An arginine on a loop of the target, a siderophore ABC transporter substrate-binding protein from Gammaproteobacteria, meets the starting binder through hydrogen bonds, side-chain packing and a salt bridge all at once. The binder is a three-helix miniprotein of 67 residues.

Target sequence: MIMQTMIRIGLATTLLLTSSIVMANAENTKEATLPNNPKSVASFDLGVVDTLDQLRVPVAALPKQALPNYLKKYKSSNYVDIGGLKSPDIEKLNQLHPNLIVISGRQQAQYDEFANIAPTVNLSVDPKEYEHSFKNNMVMLGKLFNKLPEMSTELAVIDKKAQDIQKKVKGSPANTLITVHYKGRLMAGDQTSYAGLINGWLGFKGVDLSEIRKKNSNTPRLVLESKEIAALNPDILFVIDRGEAIGEGKLDTNKIEDQYIKQTNAYKNNKIIYLTPDLWYLSGNGLQSVALQMDEVTQVLKK

Starting binder: MSKEFEKLEVELEFLKFSIIDGEMSPSESIEQLKILLKKIKKIPDPKEKKKLMKIFKKVFKLFEKRN

The two are predicted to dock like this:
């Protein structure tokens, strides 16, 4: 059993290298190979949906099962449901015959299936270069839909908001810990797009996790015990609850605020911020979501 | 039962949903899988190790399906 598992891991590594080459080629698809001003757009990326909404560009189809509340207008029967984020409805896409399919990293393994139906683009962001990759995606959308002047105006609004936040954060000694919560456990969000926005773009100082990460084999996704969080003693704690975002019920904050979390500066100063789960976990990286996310993180600056 | 078992169980659960929700690159997912396999192999209790290996196989199969 372990031998077969190790053989499959080795085989998966080989397939991943091949898939990465294919995915890199797909992600390098130039705008020149995409339709000009496509009339029928299917998007699995909800940030793209909210961006096209802001630009008054029609969206024909989206994953209705994963809609955050700020996009609830798209629940209407006027829009085609193309399935779940992890379970695309290929038959519905074939019936729709869209002019463009937009995906994120979640659907990248199925790129060839989508590309057989219509021109397909992946608009992922880079957590390490969040602002740059976000703006490049927004400019690409502006060009693609002949909305570049409107996009430039929208990006100026986002930039102004970001600059105002940066000024308030500048010089603050406060350390921030970003976490994803699920079933009473907290995963560090320092290597996610959340940190790309909060730390990378907005300038919030991040808690140093290097020593804990070294003790955990430099794992990409670090699960933190509340005792470790107490020792780190963040001044600000952001919590993104996966459970509520995926429909498993409202978070009971008492499950997070245990005896150790109560020792933190974040707890003592009312700086444990429970971010809107569907906004942060299901969406992001669009004109509306980024602005809303910026509004939420600035709550910590008002006291 | 052991603290190390519970921690690895949680790490496997976070990896599982990160793969399902598309939150990790394939190279990051493989790196995490390798780390967790090494940690599971070091579990001294054979019952705990066997249970963790069952969970690991399910997560690995899911990763293969998605990638």
């Amino acid at each position: 059993m372990i031998m077969q598992t190790m053989i499959r891991i080795g085989l998966a590594t080989t397939l991943l290298l091949t898939s990465s080459i294919v995915m890199a080629n797909a992600e390098n698809t130039k705008e020149a190979t995409l339709p000009n001003n496509p009339k029928s757009v299917a998007s699995f990326d909800l940030g793209v949906v909210d961006t096209l909404d802001q630009l008054r560009v029609p969206v024909a189809a989206l994953p209705k099962q994963a809609l955050p509340n700020y996009l609830k207008k798209y629940k209407s029967s006027n829009y085609v449901d193309i399935g779940g984020l992890k379970s695309p409805d290929i038959e519905k896409l074939n019936q729709l015959h869209p002019n463009l399919i937009v995906i994120s990293g979640r659907q990248q393994a199925q790129y060839d299936e989508f590309a057989n139906i219509a021109p397909t683009v992946n608009l992922s962001v880079d957590p390490k270069e969040y602002e740059h990759s976000f703006k490049n995606n927004m400019v690409m959308l502006g060009k693609l839909f002949n909305k570049l002047p409107e996009m430039s105006t929208e990006l100026a609004v986002i930039d102004k908001k970001a600059q105002d936040i940066q000024k308030k954060v500048k010089g603050s000694p406060a350390n921030t810990l970003i976490t994803v919560h699920y079933k009473g456990r907290l995963m560090a969000g320092d290597q996610t797009s959340y940190a790309g926005l909060i730390n990378g773009w907005l300038g919030f100082k991040g808690v140093d996790l290097s020593e804990i990460r070294k003790k955990n084999s430099n794992t990409p996704r670090l699960v933190l015990e509340s005792k470790e969080i107490a020792a780190l003693n963040p001044d600000i704690l952001f919590v993104i609850d996966r459970g509520e975002a995926i429909g498993e019920g409202k978070l009971d904050t008492n499950k997070i605020e245990d005896q150790y979390i109560k020792q933190t500066n974040a707890y003592k100063n009312n700086k444990i911020i429970y971010l809107t789960p569907d906004l942060w976990y299901l969406s992001g990286n669009g004109l509306q979501s980024v602005a809303l996310q910026m509004d939420e993180v600035t709550q910590v600056l008002k006291k | 039962m052991s603290k190390e078992f519970e921690k690895l169980e949680v790490e496997l659960e976070f990896l599982k949903f990160s793969i399902i929700d598309g939150e990790m690159s394939p190279s990051e997912s493989i790196e995490q899988l390798k780390i967790l396999l090494k940690k599971i192999k070091k579990i001294p209790d054979p019952k705990e190790k066997k249970k963790l290996m069952k969970i690991f196989k399910k997560v690995f199969k899911l990763f293969e399906k998605r990638n």

That arginine is target Arg221, and its loop lies against binder helix 2 and the turn before it. Helix 1 crosses target Tyr182, Arg185 and Val223, while helix 3 meets the target's N-terminal helix. All structures here are modelled, and every effect on binding is a computational judgment of the predicted interface, not a measurement.

Round 1 changes binder lysine 39 to glutamine and is predicted to be harmful. Lys39, on helix 2, only grazes target Asn216 and Ser217, and glutamine finds no lasting partner. The lost charge or reach may matter, but such faint contacts do not establish a cause. The starting design remains the current lead.

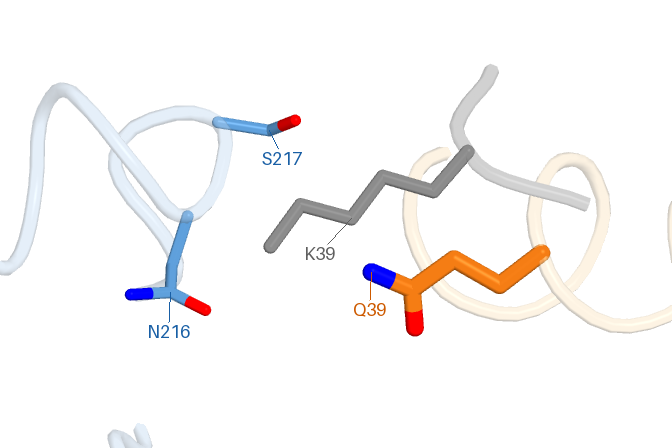
Lysine 39 to glutamine near target Asn216 and Ser217, with the old side chain in gray, the new one in orange and target residues in blue. Throughout, dashed lines are the polar contacts of just the one model drawn; the text follows the consensus of the predictions, so the two can differ.

In round 2, lysine 49 to arginine is predicted to be harmless, though no improvement. Neither side chain engages the target from this helix 3 position, and the charge is conserved. Binder Ile30 loses contact with target Thr13 at no apparent cost. The edit is not kept.

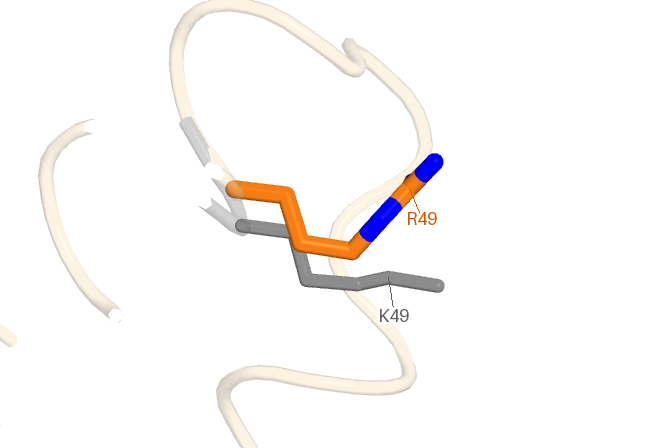
Lysine 49 to arginine, with no target residue near enough to draw.

Round 3 takes phenylalanine 63 to leucine, and predicted affinity decreases sharply. Phe63, on helix 3, rests against target Ala12; with leucine, the binder can no longer be placed reliably. Both residues are hydrophobic, which suggests that the ring's size or flat shape matters. Phe63 stays.

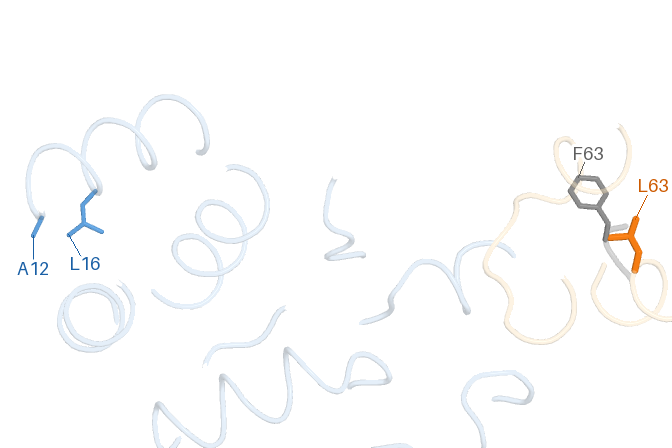
Phenylalanine 63 to leucine beside target Ala12 and Leu16.

Round 4 combines glutamate 13 to arginine with glutamate 31 to tyrosine, and the variant is expected to be a much weaker binder. In the current lead, Glu13 on helix 1 lies against target Tyr182, and Glu31 on helix 2 against target Pro220. The variant has no dependable docked arrangement. The charge reversal, the added ring or both could be responsible, and both edits are dropped.

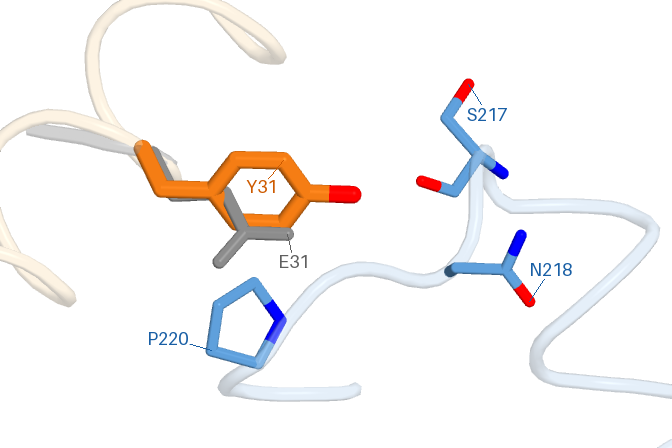
Glutamate 31 to tyrosine near target Ser217, Asn218 and Pro220, with the variant superimposed on the earlier design.

In round 5, isoleucine 20 to lysine is predicted to stabilize the complex. Both side chains, near the end of helix 1, lean on target Lys86, but the new one brings two positive charges close together. Binder Pro26 and Ile30 also lose their respective contacts with target Leu16 and Thr13. These changes do not explain the gain. The Lys20 variant becomes the current lead.

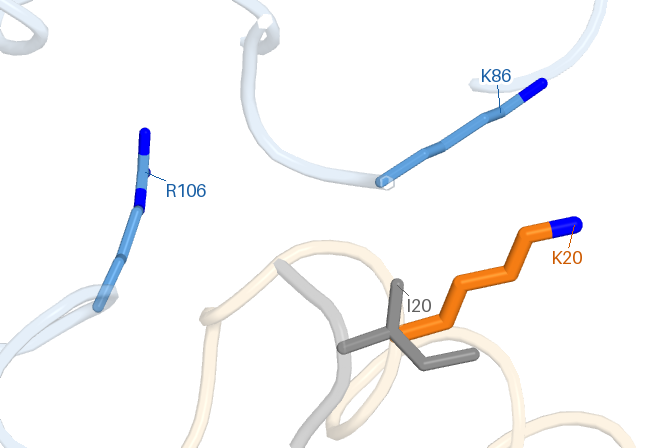
Isoleucine 20 to lysine beside target Lys86 and Arg106.

Round 6 changes glutamate 11 to valine and is predicted to be very harmful. Glu11 sits on helix 1 against target Val223, whereas the valine variant cannot be docked with confidence. A nonpolar neighbor might seem to invite valine, but this short, branched residue may lack the reach, and it is generally less suited to helices. Glu11 is retained.

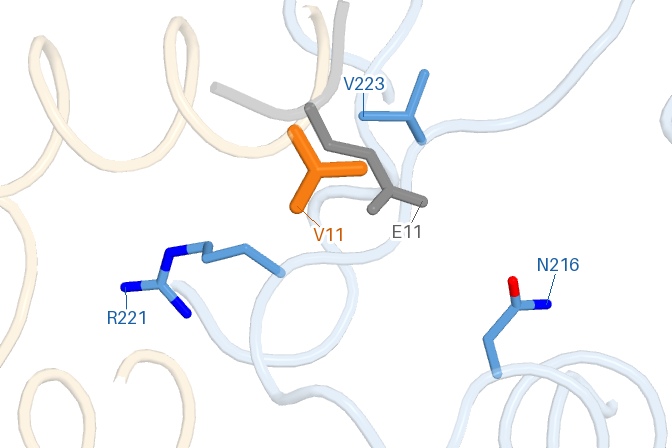
Glutamate 11 to valine among target Asn216, Arg221 and Val223.

In round 7, aspartate 21 to phenylalanine is predicted to destabilize the complex severely. At the end of helix 1, Asp21 forms a salt bridge with target Arg242, hydrogen-bonds to and rests on target Tyr281, and makes a backbone hydrogen bond to target Arg106. With phenylalanine, the binder's placement becomes uncertain, plausibly because a bulky, uncharged ring cannot replace a carboxylate in this polar site. The edit is discarded.

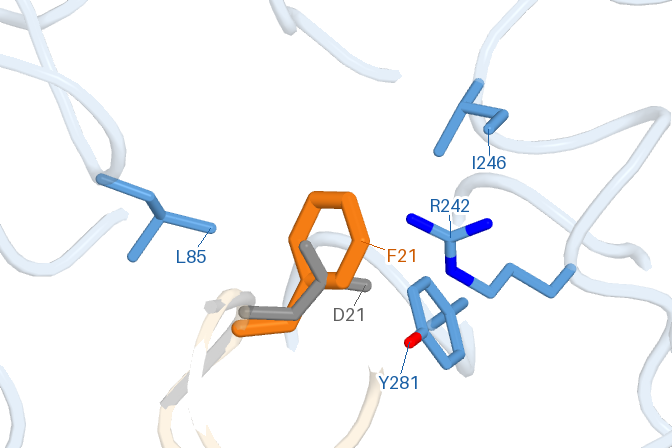
Aspartate 21 to phenylalanine near target Leu85, Arg242, Ile246 and Tyr281, with the variant superimposed on the earlier design.

Round 8 takes arginine 66 to tyrosine, and predicted affinity increases. At the end of helix 3, Arg66 only brushes target Lys86 and Ala109. Tyrosine settles against that lysine and makes a backbone hydrogen bond to it, although binder Phe14 loses contact with target Tyr182. A neutral ring is probably a better neighbor for the lysine than arginine is here. Tyr66 joins Lys20 in the current lead.

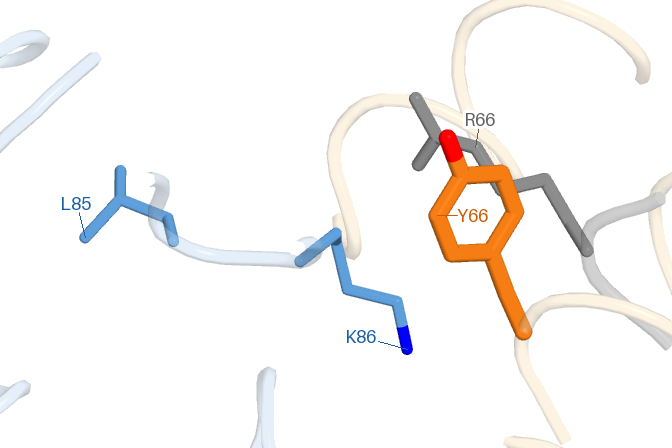
Arginine 66 to tyrosine beside target Leu85 and Lys86.

Round 9 pairs proline 26 to valine with isoleucine 30 to glutamine and leaves predicted affinity about the same. On helix 2, Pro26 skims target Ala109, while Ile30 has no persistent partner in this model. Neither replacement engages the target, which fits the neutral result. Elsewhere, binder Lys3 approaches the like-charged target Lys227. Neither edit is carried forward.

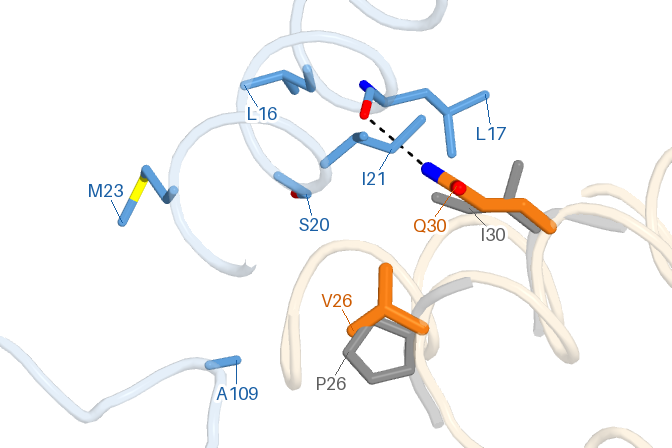
Proline 26 to valine and isoleucine 30 to glutamine, with target residues including Leu16, Ser20 and Ala109.

In round 10, glutamate 23 to glutamine and methionine 24 to isoleucine are together predicted to be helpful. Both lie in the loop between helices 1 and 2. Gln23 gives up a salt bridge with target Arg106 but gains a hydrogen bond to the backbone of target Tyr281. It keeps the packing on that tyrosine, the hydrogen bond to target Tyr194 and the backbone hydrogen bond to target Arg221. Ile24 lies against that arginine as methionine did. An amide can donate a hydrogen bond where a carboxylate cannot, which may contribute, but neither edit is tested alone. Both enter the current lead.

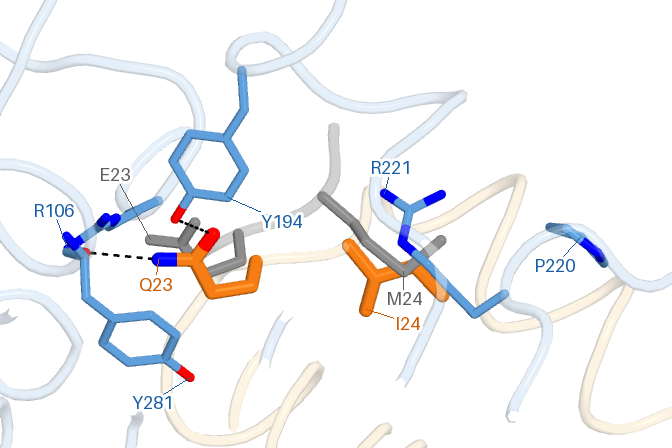
Glutamate 23 to glutamine and methionine 24 to isoleucine among target Arg106, Tyr194, Pro220, Arg221 and Tyr281.

Round 11 changes glutamine 32 to serine and lysine 41 to tyrosine, a pair predicted to be harmless. On helix 2, Gln32 lies over target Pro220 and Arg221, hydrogen-bonding to target Thr219 and the Arg221 backbone. Serine hardly reaches this loop, and binder Ile35 parts from target Ser217. Tyr41 loses the lysine's glancing contacts with target Ile2 and Met6. Either the glutamine's bonds are dispensable or the edits offset each other. The current lead is unchanged.

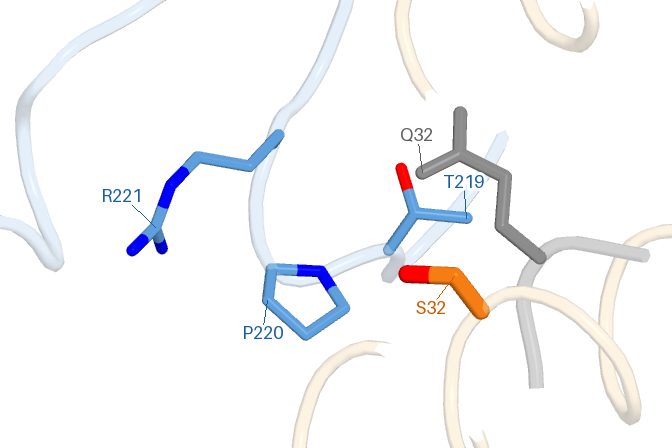
Glutamine 32 to serine beside target Thr219, Pro220 and Arg221.

Round 12, valine 10 to asparagine with lysine 20 to glutamate, is expected to give a weaker binder. On helix 1, Asn10 replaces valine's packing on target Arg185 with a hydrogen bond and touches target Val223. Glu20 trades a marginal contact with target Lys86 for a salt bridge with target Arg242. The binder also shifts: its Lys7 leaves target Asn216 for Glu228, its Glu11 reaches target Thr219, and its Gln23 loses hydrogen bonds to target Tyr194 and Arg221. Those losses may outweigh the new bonds, though neither edit can be blamed alone. Both are dropped.

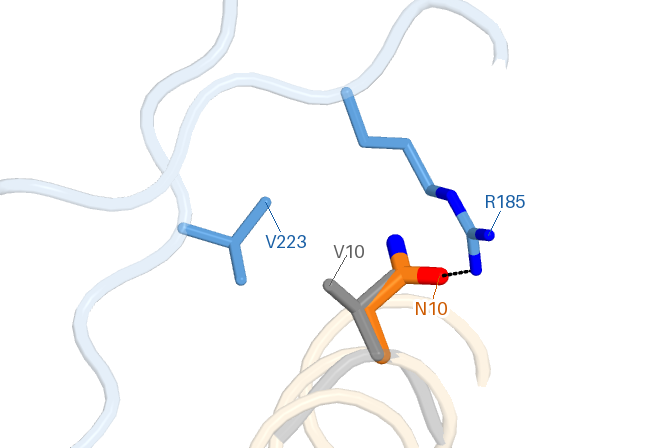
Valine 10 to asparagine near target Arg185 and Val223, with the old binder superimposed on the new arrangement.

In round 13, valine 10 to phenylalanine is predicted to destabilize the complex. The ring rests on target Arg185 just as valine does, so the contacts offer no clear reason. The extra bulk gains no partner and may simply fit less well. Val10 stays.

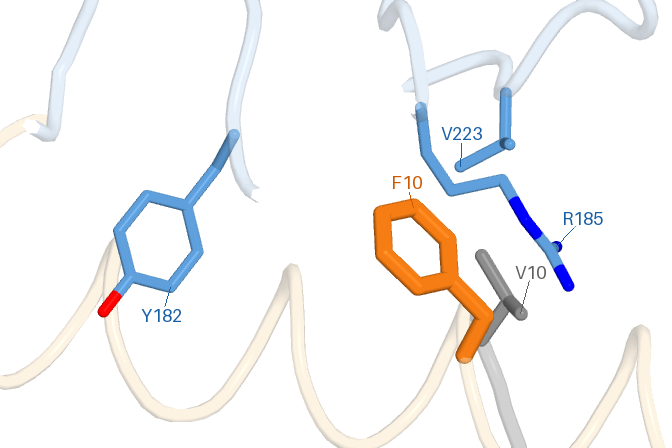
Valine 10 to phenylalanine among target Tyr182, Arg185 and Val223.

Round 14 takes glutamine 32 to aspartate, and predicted affinity decreases. Aspartate still touches target Pro220 but exchanges glutamine's hydrogen bonds for a salt bridge with target Arg221. The binder moves, bringing its Lys7, Val10 and Leu15 to target Glu228, Val223 and Arg221, respectively. Meanwhile, binder Gln23 and Ile24 lose their hold on that arginine, and binder Glu28 leaves target Pro220. Since the serine variant also lacked the glutamine's bonds and was tolerated, rearrangement around the new charge is the likelier cause. Gln32 is retained.

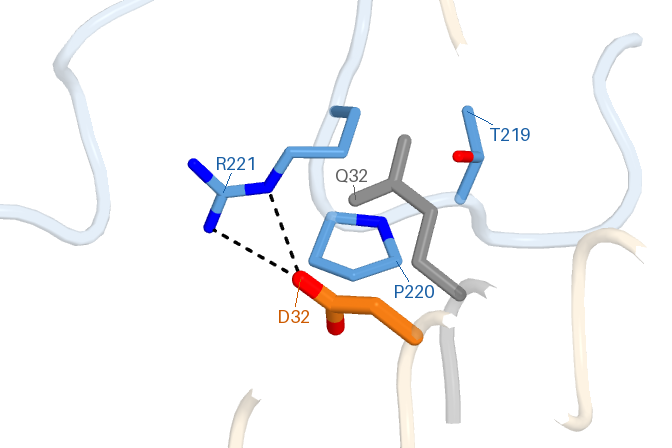
Glutamine 32 to aspartate beside target Thr219, Pro220 and Arg221.

In round 15, proline 26 to isoleucine is predicted to be neutral. In the current lead, Pro26 touches target Leu16, whereas isoleucine meets target Ala109. One small nonpolar contact seems to substitute for another, and the edit is not adopted.

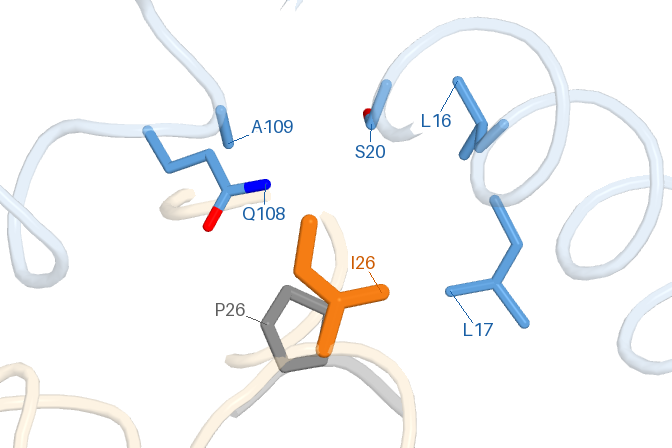
Proline 26 to isoleucine, with target residues including Leu16, Gln108 and Ala109.

Round 16 changes valine 10 to aspartate and is predicted to be harmful. Aspartate keeps the packing on target Arg185 and adds a salt bridge to it, while binder Lys7 gains one with target Glu228. These favorable-looking contacts do not account for the loss; stripping water from the carboxylate may cost more than the pairing returns. The edit is discarded.

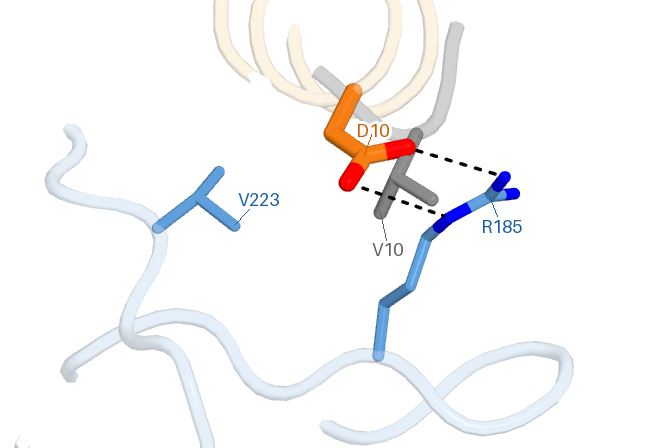
Valine 10 to aspartate beside target Arg185 and Val223.

The best design overall is the one from round 10, carrying isoleucine 20 to lysine, glutamate 23 to glutamine, methionine 24 to isoleucine and arginine 66 to tyrosine. Its interface is modelled with confidence, and it is expected to be a much stronger binder than the starting design.

Final binder: MSKEFEKLEVELEFLKFSIKDGQISPSESIEQLKILLKKIKKIPDPKEKKKLMKIFKKVFKLFEKYN

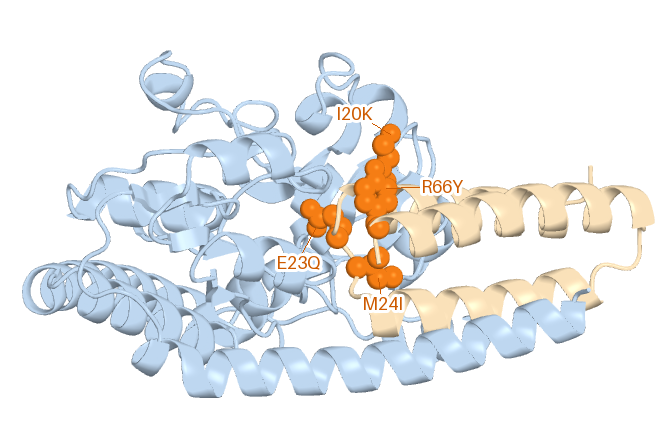
The final complex, with the target in pale blue, the binder in pale orange and side chains that differ from the start as orange spheres.

Against this target, the predictions favor a helix 1 with compact, nonpolar Val10 on target Arg185, Glu11 against target Val223, and a small acid, Asp21, at target Arg242 and Tyr281. Binder Phe14 and Phe17 supply aromatic packing around target Tyr182, although neither is tested. In the binder's loop, the amide of Gln23 and the nonpolar Ile24 are favored as a pair, engaging target Tyr194, Arg221 and Tyr281. Helix 2 holds the same arginine through Glu28 and Gln32. The models also prefer lysines at binder positions 20 and 39, for unclear reasons, and aromatic rings at 63 and 66, the latter against target Lys86. Binder positions 26, 30 and 49 tolerate the replacements tried.

The predictions disfavor a bulky or acidic residue at binder position 10, valine at 11, phenylalanine at 21, aspartate at 32, leucine at 63, and Arg13 combined with Tyr31. They also caution against adding an acid merely because a target arginine is near: each variant with a newly introduced acid forms that salt bridge, yet is predicted to bind more weakly.